Side-chain changes in a nanobody against a DUF5615 family PIN-like protein

The target is a DUF5615 family PIN-like protein from Cyanophyceae, possibly one domain of it. The binder is a nanobody of 119 residues.

Target sequence: MSLRLLIDEDSQAKRLVELLRDAGHDVITAREADLMAKPDSLVLDYARQSGRLVLTKNSNDFNILHRADPNHPGILVVY

Starting binder sequence: QVQLQESGGGLVQAGGSLRLSCAASGITSGILLMAWYRQTPGKQRERIAIISNEGKTKYVDSVKGRFTISRDDAKNTMYLQMNSLIPEDTAVYYCNLLRIPGGRLEEFWGRGTQVTVSS

A model of the two together, with the target as the first chain:
Amino acid sequence: MSLRLLIDEDSQAKRLVELLRDAGHDVITAREADLMAKPDSLVLDYARQSGRLVLTKNSNDFNILHRADPNHPGILVVY
Amino acid sequence: QVQLQESGGGLVQAGGSLRLSCAASGITSGILLMAWYRQTPGKQRERIAIISNEGKTKYVDSVKGRFTISRDDAKNTMYLQMNSLIPEDTAVYYCNLLRIPGGRLEEFWGRGTQVTVSS
Repeated sequence: MSLRLLIDEDSQAKRLVELLRDAGHDVITAREADLMAKPDSLVLDYARQSGRLVLTKNSNDFNILHRADPNHPGILVVY
Repeated sequence: QVQLQESGGGLVQAGGSLRLSCAASGITSGILLMAWYRQTPGKQRERIAIISNEGKTKYVDSVKGRFTISRDDAKNTMYLQMNSLIPEDTAVYYCNLLRIPGGRLEEFWGRGTQVTVSS
């Protein structure tokens, strides 16, 4: 399964991005999407509009936003 | 709990071949990709081959055409066929697995297996 991912500010380590891209996943980072220092609500809106899963180390803020509006592809939590 | 076990390493003459295996035990659902890395003393670990859950592969230039990564999903085992080995391929080879069970991204590493290529 090929994923379409938006990797949030906290999780965009170069190795992880390269690993996912090399495996054929469609990855955009928060930096590439001009989302650095933006509220998590805008990050999630971008993910909704672009059909991307959010990959984050900090799921708490995104889970709150998910419960308020679950209409998005999903959130993946980095271990 | 996922555990990765490499096997098939050893001593081989230049020009020879080895086949490495990586058996994944524990929970196998949600596998996103598997990869082979290698490390020589004093250098950082290098990813040399990757295979996605859909079978897409990619190699670094130094092994392209000589090494082949593959998977046997029924056995939850990944392989690295290494042909035309040269002394520069001497390294510890590590198995790597990335999975997403229940929306949690998890990464696992094997303990490594030594490959030594003599001239």

The site comprises a target helix spanning R15 to A23, strand residues L3, L55 and I75 to V78, and neighbouring loops. Numbering is sequential along each chain, rather than by an antibody scheme. Every structure and binding effect described here is computed, not measured.

Each design is compared with its parent, the best sequence up to that point. Changed residues always belong to the binder, and the residues they touch to the target.

The first design makes L33V in CDR1, K56R in CDR2, and G103K and R104Y in CDR3. L33 rests against L19 and A23, K56 against G24 and R104 against Y79, while G103 forms a backbone hydrogen bond with V77. With these changes, the target is predicted to find the binder a tighter partner, and this design becomes the parent. V33 and K103 keep the old contacts, R56 adds A23 and a hydrogen bond to the D22 backbone, and Y104 lies against both V77 and Y79. Broader coverage by the arginine and the aromatic ring may help, but no single change can be credited.

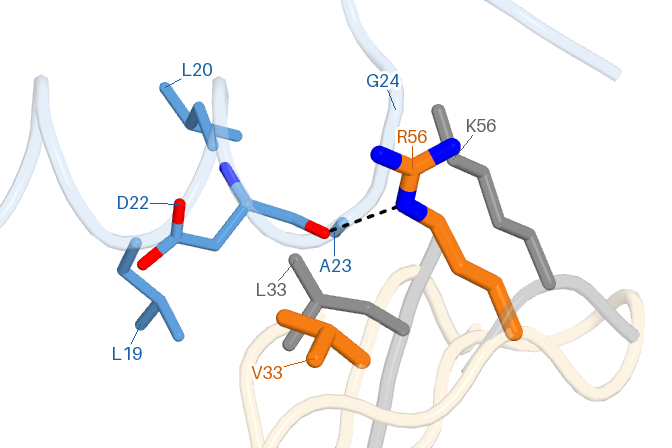
K56R and L33V near target L19, L20 and D22 to G24, with old side chains gray, new ones orange and target residues blue. The close-ups each come from a single predicted structure, whose polar contacts are dashed; some don't hold up in repeat predictions, and the text doesn't count them.

The next design combines R56G with I100F, L105F and E107P in CDR3. R56 meets D22 to G24, I100 touches L76, and E107 forms a salt bridge with R15. L105 sits against L16, L55 and V78, its backbone bonded to V77. Predicted affinity stands far below the parent's, and no reliable binding pose emerges. Proline removes the charge facing R15 and constrains the backbone, a plausible cause among several.

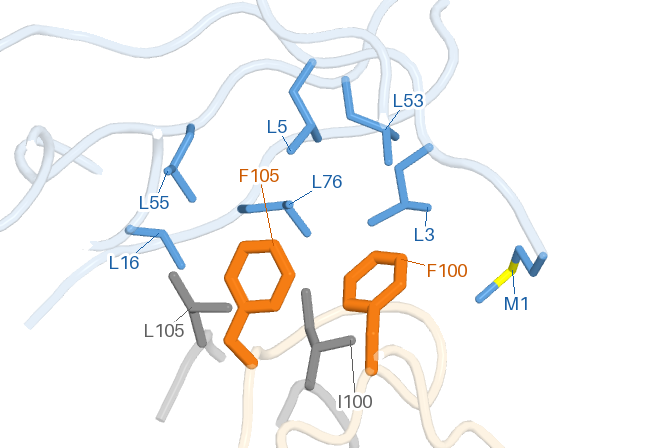
L105F and I100F near target L3, L16, L55 and L76.

K58R, L98I, Y104H and L105N are made together. K58 pairs with the charge of D22, and L98 in CDR3 lies on L16, L19 and L20. Y104 covers V77 and Y79, and L105 occupies the hydrophobic patch of L16, L55 and V78. The modelled interaction is greatly weakened, leaving no dependable complex. Asparagine's polar amide probably suits that patch poorly, though the other changes may contribute.

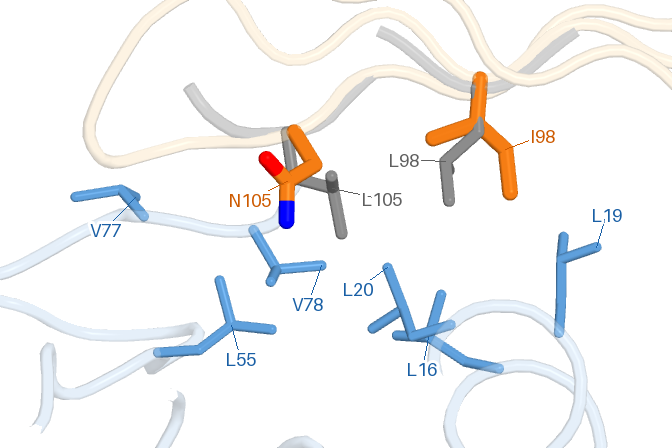
L105N and L98I, laid onto the parent's pose, near target L16, L19, L20, L55, V77 and V78.

L105F alone changes the leucine touching L16, L55 and V78. Predicted association is on par with the parent, which is retained. The ring keeps those contacts and reaches L20, and the backbone now bonds to Y79 as well as V77. The patch appears to have room for a larger hydrophobe, so L105F alone does not explain the earlier loss in the design containing it.

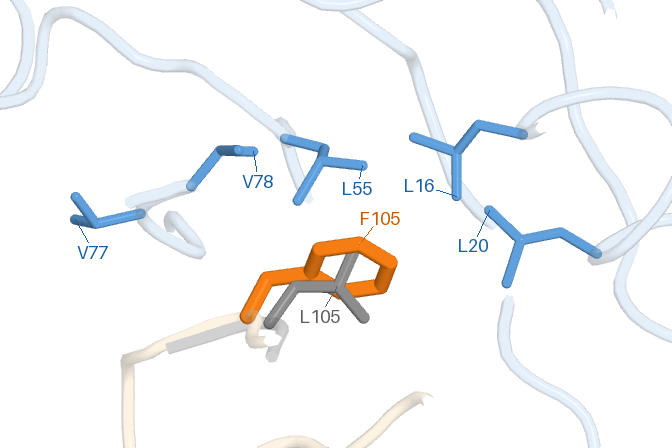
L105F near target L16, L20, L55, V77 and V78.

V33L, R56K and Y104R restore starting residues, accompanied by E54G in CDR2. V33 touches L19 and A23, R56 meets D22 to G24, and Y104 covers V77 and Y79. E54 lies against M1 and hydrogen-bonds to its backbone. The target is expected to find this binder a looser partner. L33 keeps valine's contacts, but G54 loses M1, K56 only grazes G24 and R104 only brushes V77. These losses around the edge of the site probably add up.

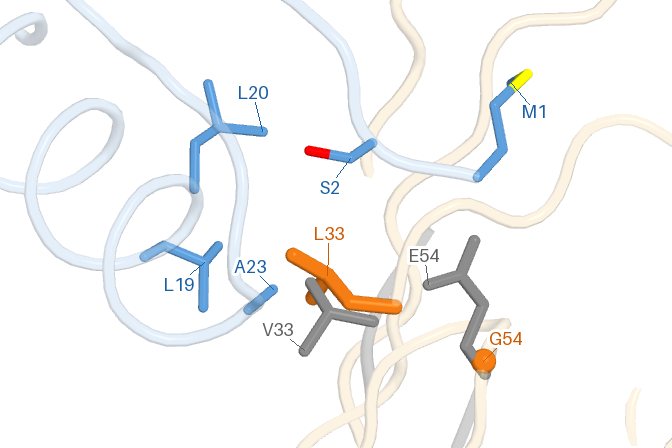
V33L and E54G near target M1, S2, L19, L20 and A23.

Another design carries L32V, R56A, L98K and E107P. L32 in CDR1 touches L3, R56 meets D22 to G24, L98 lies on L16, L19 and L20, and E107 pairs with R15. Computed affinity falls far below the parent's, with no trustworthy pose. Lysine would put a charge among the helix's leucines just as proline removes R15's acidic partner, and either could be costly.

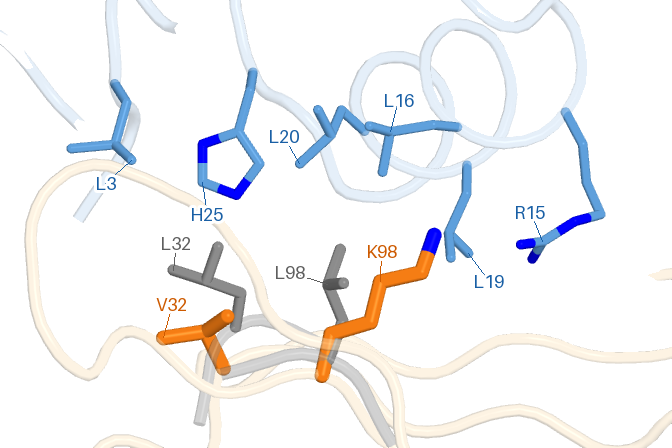
L98K and L32V, laid onto the parent's pose, near target L3, R15, L16, L19, L20 and H25.

V33A, E54G, R56K and K103Y alter the residues facing L19 and A23, M1, D22 to G24, and the V77 backbone, respectively. In this variant the predicted interaction is weakened. A33 scarcely reaches the helix, G54 again loses M1, and K56 makes only glancing contacts. Y103 retains the backbone bond, which needs no particular side chain. Both weaker designs containing E54G also contain R56K, so their effects cannot be separated.

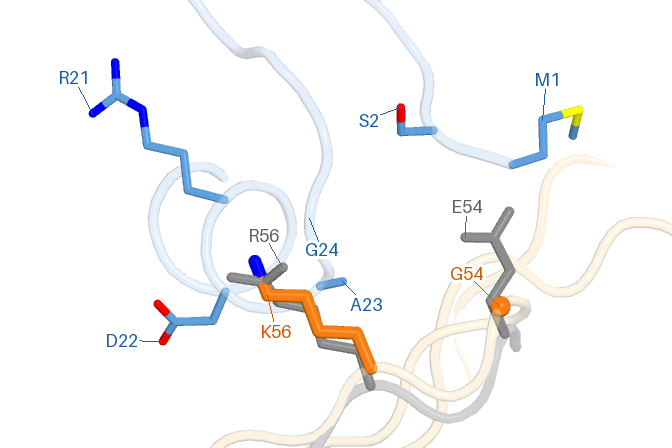
R56K and E54G near target M1, S2 and R21 to G24.

L105I substitutes an isomer for the leucine against L16, L55 and V78. Modelled association is disfavored relative to the parent. I105 keeps L55, V78 and the V77 backbone bond but loses L16, and binder L98 loses L19. Isoleucine branches closer to the backbone than leucine or phenylalanine, and apparently cannot span the patch as they do.

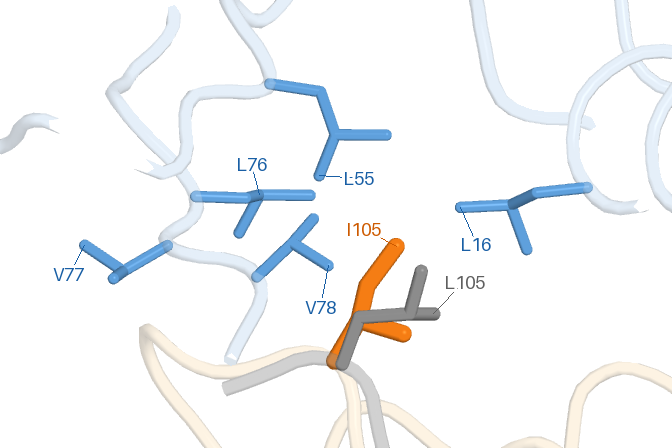
L105I near target L16, L55 and L76 to V78.

I50Y in CDR2 is combined with L98V, E106S and E107D. I50 lightly touches L19, D22 and A23, L98 lies on L16, L19 and L20, E106 has no lasting contact, and E107 pairs with R15. The target is predicted to find this a much looser partner, and the complex cannot be placed with confidence. Tyrosine may crowd the helix while the shorter valine leaves its leucines poorly covered.

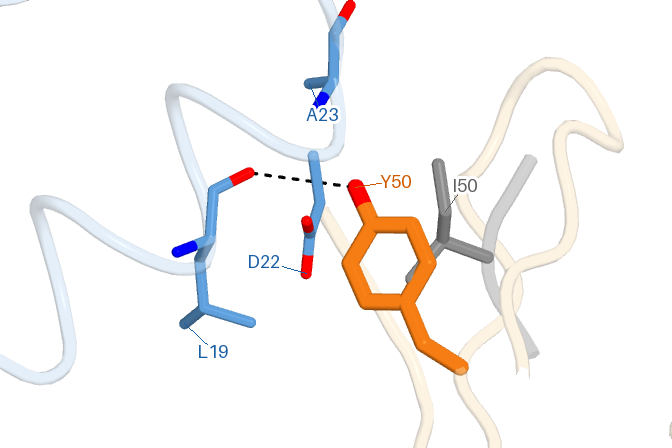
I50Y near target L19, D22 and A23.

E106Q neutralizes a CDR3 residue with no persistent target contact. Predicted affinity stands about level with the parent's, and the change is not kept. Glutamine also stays clear of the target, suggesting that this charge matters little.

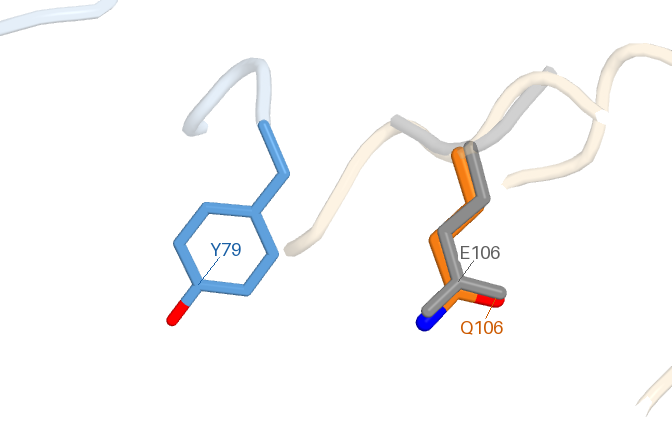
E106Q near target Y79.

L32I, I100G, G102P and Y104I follow. L32 touches L3, I100 rests on L76, G102 grazes L76, and Y104 covers V77 and Y79. The computed interaction is weakened. I32 and P102 behave much like their predecessors, but G100 loses L76 and I104 loses V77. Reduced coverage of the target strand may outweigh the contacts gained elsewhere, including binder P101 against L3.

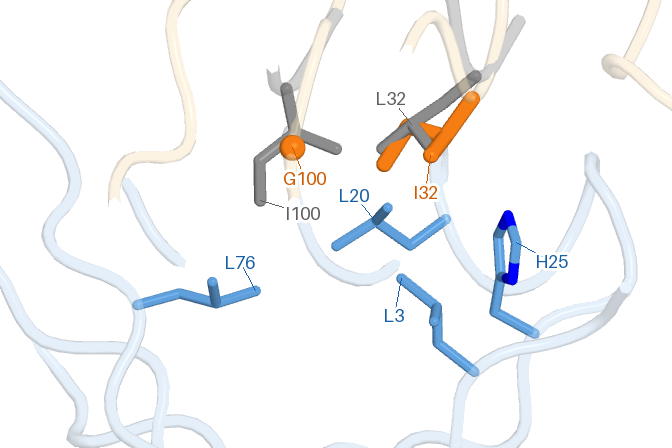
L32I and I100G near target L3, L20, H25 and L76.

N53S and T57I, at CDR2 positions without steady contacts, accompany L105F and E107D. L105 touches L16, L55 and V78, and E107 pairs with R15. Predicted association is favored over the parent, and all four changes carry forward. S53 and I57 remain out of contact, F105 adds L20 and the Y79 backbone bond, and D107 keeps the salt bridge. Binder N96 now hydrogen-bonds to R15, and framework W109 lies against it. Since L105F alone makes little difference, the shorter acid may help by letting these neighbours gather around R15, although E107D is never tested alone and also occurs in a much weaker design.

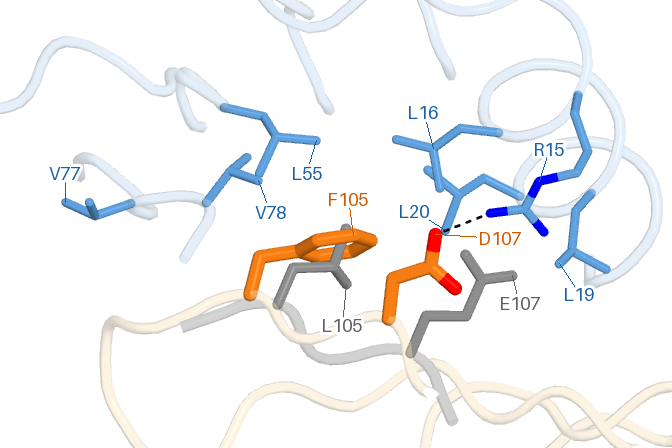
L105F and E107D near target R15, L16, L19, L20, L55, V77 and V78.

The new parent receives V33L, S52R, Y104Q and D107N. V33 touches L19 and A23, S52 in CDR2 touches A23, Y104 rests on Y79, and D107 pairs with R15. The target is expected to find this a far looser partner, and no credible pose results. Arginine may be too large for serine's place beside A23, and asparagine cannot form the salt bridge.

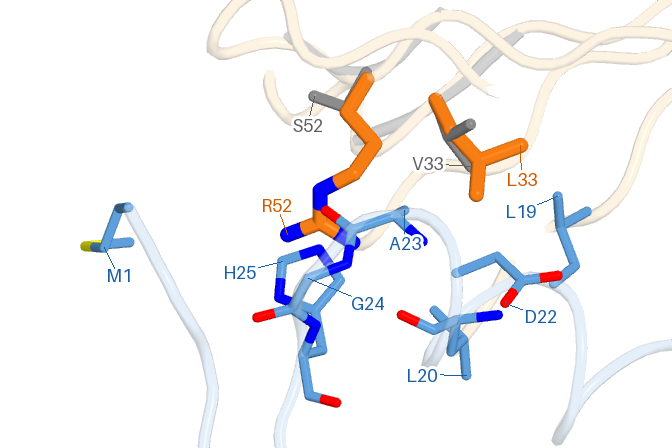
V33L and S52R, laid onto the parent's pose, near target M1, L19, L20 and D22 to H25.

P101S replaces a CDR3 proline that has no stable contact with the target. Predicted affinity stands above the parent's, so this design takes its place. Serine makes no steady contact either, leaving the gain unexplained by the contacts. A less constrained backbone might let the loop settle more comfortably.

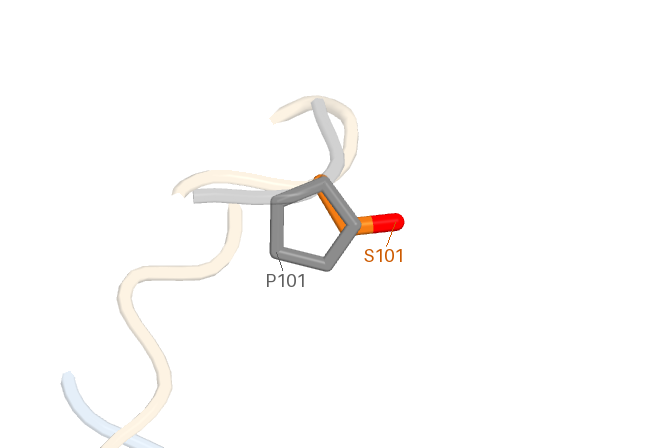
P101S, with no target residue close enough to be drawn.

I50V, R56L, N96R and F105G come next. I50 touches L19 and D22, R56 touches A23 and G24, and N96 hydrogen-bonds to R15. F105 covers L16, L20, L55 and V78. The modelled interaction is severely weakened, without a convincing pose. Glycine would leave the hydrophobic patch empty, and R96 would bring a like charge to R15.

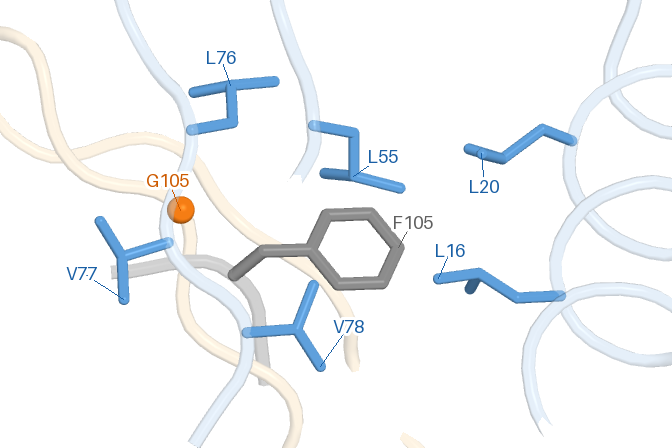
F105G near target L16, L20, L55 and L76 to V78.

F105N alone changes the ring that covers L16, L20, L55 and V78 from a backbone bonded to V77 and Y79. Predicted association is strongly disfavored relative to the parent, and no reliable pose is found. Asparagine could in principle make the same backbone bonds, so the loss points to the side chain: a small polar group cannot replace the hydrophobic surface. This supports the suspicion about L105N.

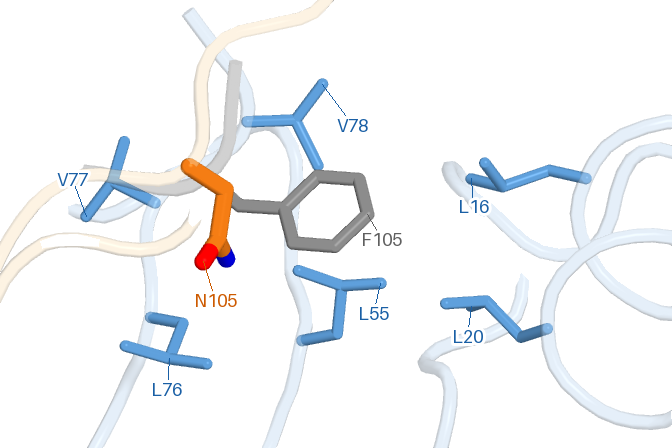
F105N, laid onto the parent's pose, near target L16, L20, L55 and L76 to V78.

L32I, G102S, F105K and E106N are then combined. L32 touches L3, G102 brushes L76, F105 fills the hydrophobic patch, and E106 now rests against Y79. The target is predicted to find this binder a much looser partner, with no well-defined complex. Burying lysine's charge at position 105 is the likeliest cause, though it is not isolated.

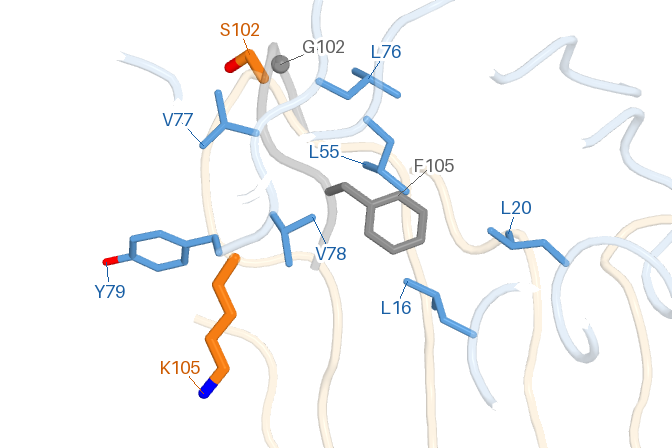
F105K and G102S, laid onto the parent's pose, near target L16, L20, L55 and L76 to Y79.

R56L alone replaces the arginine lying against A23 and G24. Computed affinity stands about level with the parent's, which is retained. Leucine keeps A23 and loses G24. A positive charge therefore seems dispensable here, and R56L is unlikely to account for the earlier loss alongside F105G.

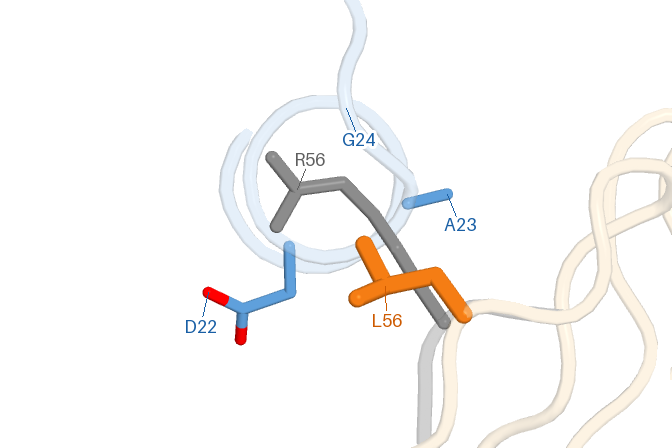
R56L near target D22, A23 and G24.

The best design overall is the one produced by P101S, which has a confidently modelled interface and is predicted to bind far better than the start. It carries L33V, N53S, K56R, T57I, P101S, G103K, R104Y, L105F and E107D.

Final binder sequence: QVQLQESGGGLVQAGGSLRLSCAASGITSGILVMAWYRQTPGKQRERIAIISSEGRIKYVDSVKGRFTISRDDAKNTMYLQMNSLIPEDTAVYYCNLLRISGKYFEDFWGRGTQVTVSS

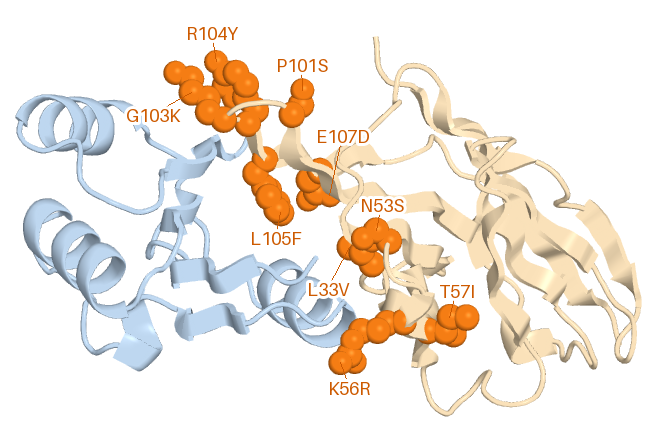
The final complex, with the target pale blue, the binder pale orange and side chains that differ from the start as orange spheres.

The predictions favor a binder whose CDR3 pairs its backbone with target V77 and Y79 and sets a large hydrophobe against L16, L20, L55 and V78. The clearest evidence is at binder position 105, where leucine or phenylalanine serves, isoleucine is poorer and asparagine is far poorer. Designs with glycine or lysine there also fare very badly.

Evidence elsewhere comes mostly from grouped changes. It favors binder L98 and V33 on the helix's nonpolar face, I100 and an aromatic residue at 104 along the strand, a small residue at 52, and E54 beside target M1. Target R15 is best met by an acid at binder position 107, supported by Y37, N96 and W109, while target D22 pairs with binder R47 and K58 in the final model. Position 56 tolerates arginine or leucine, 106 tolerates glutamine, and a single change favors serine over proline at 101. The predictions argue against polar or charged groups on the hydrophobic patch, shortened side chains that uncover it, and loss of the negative charge facing R15.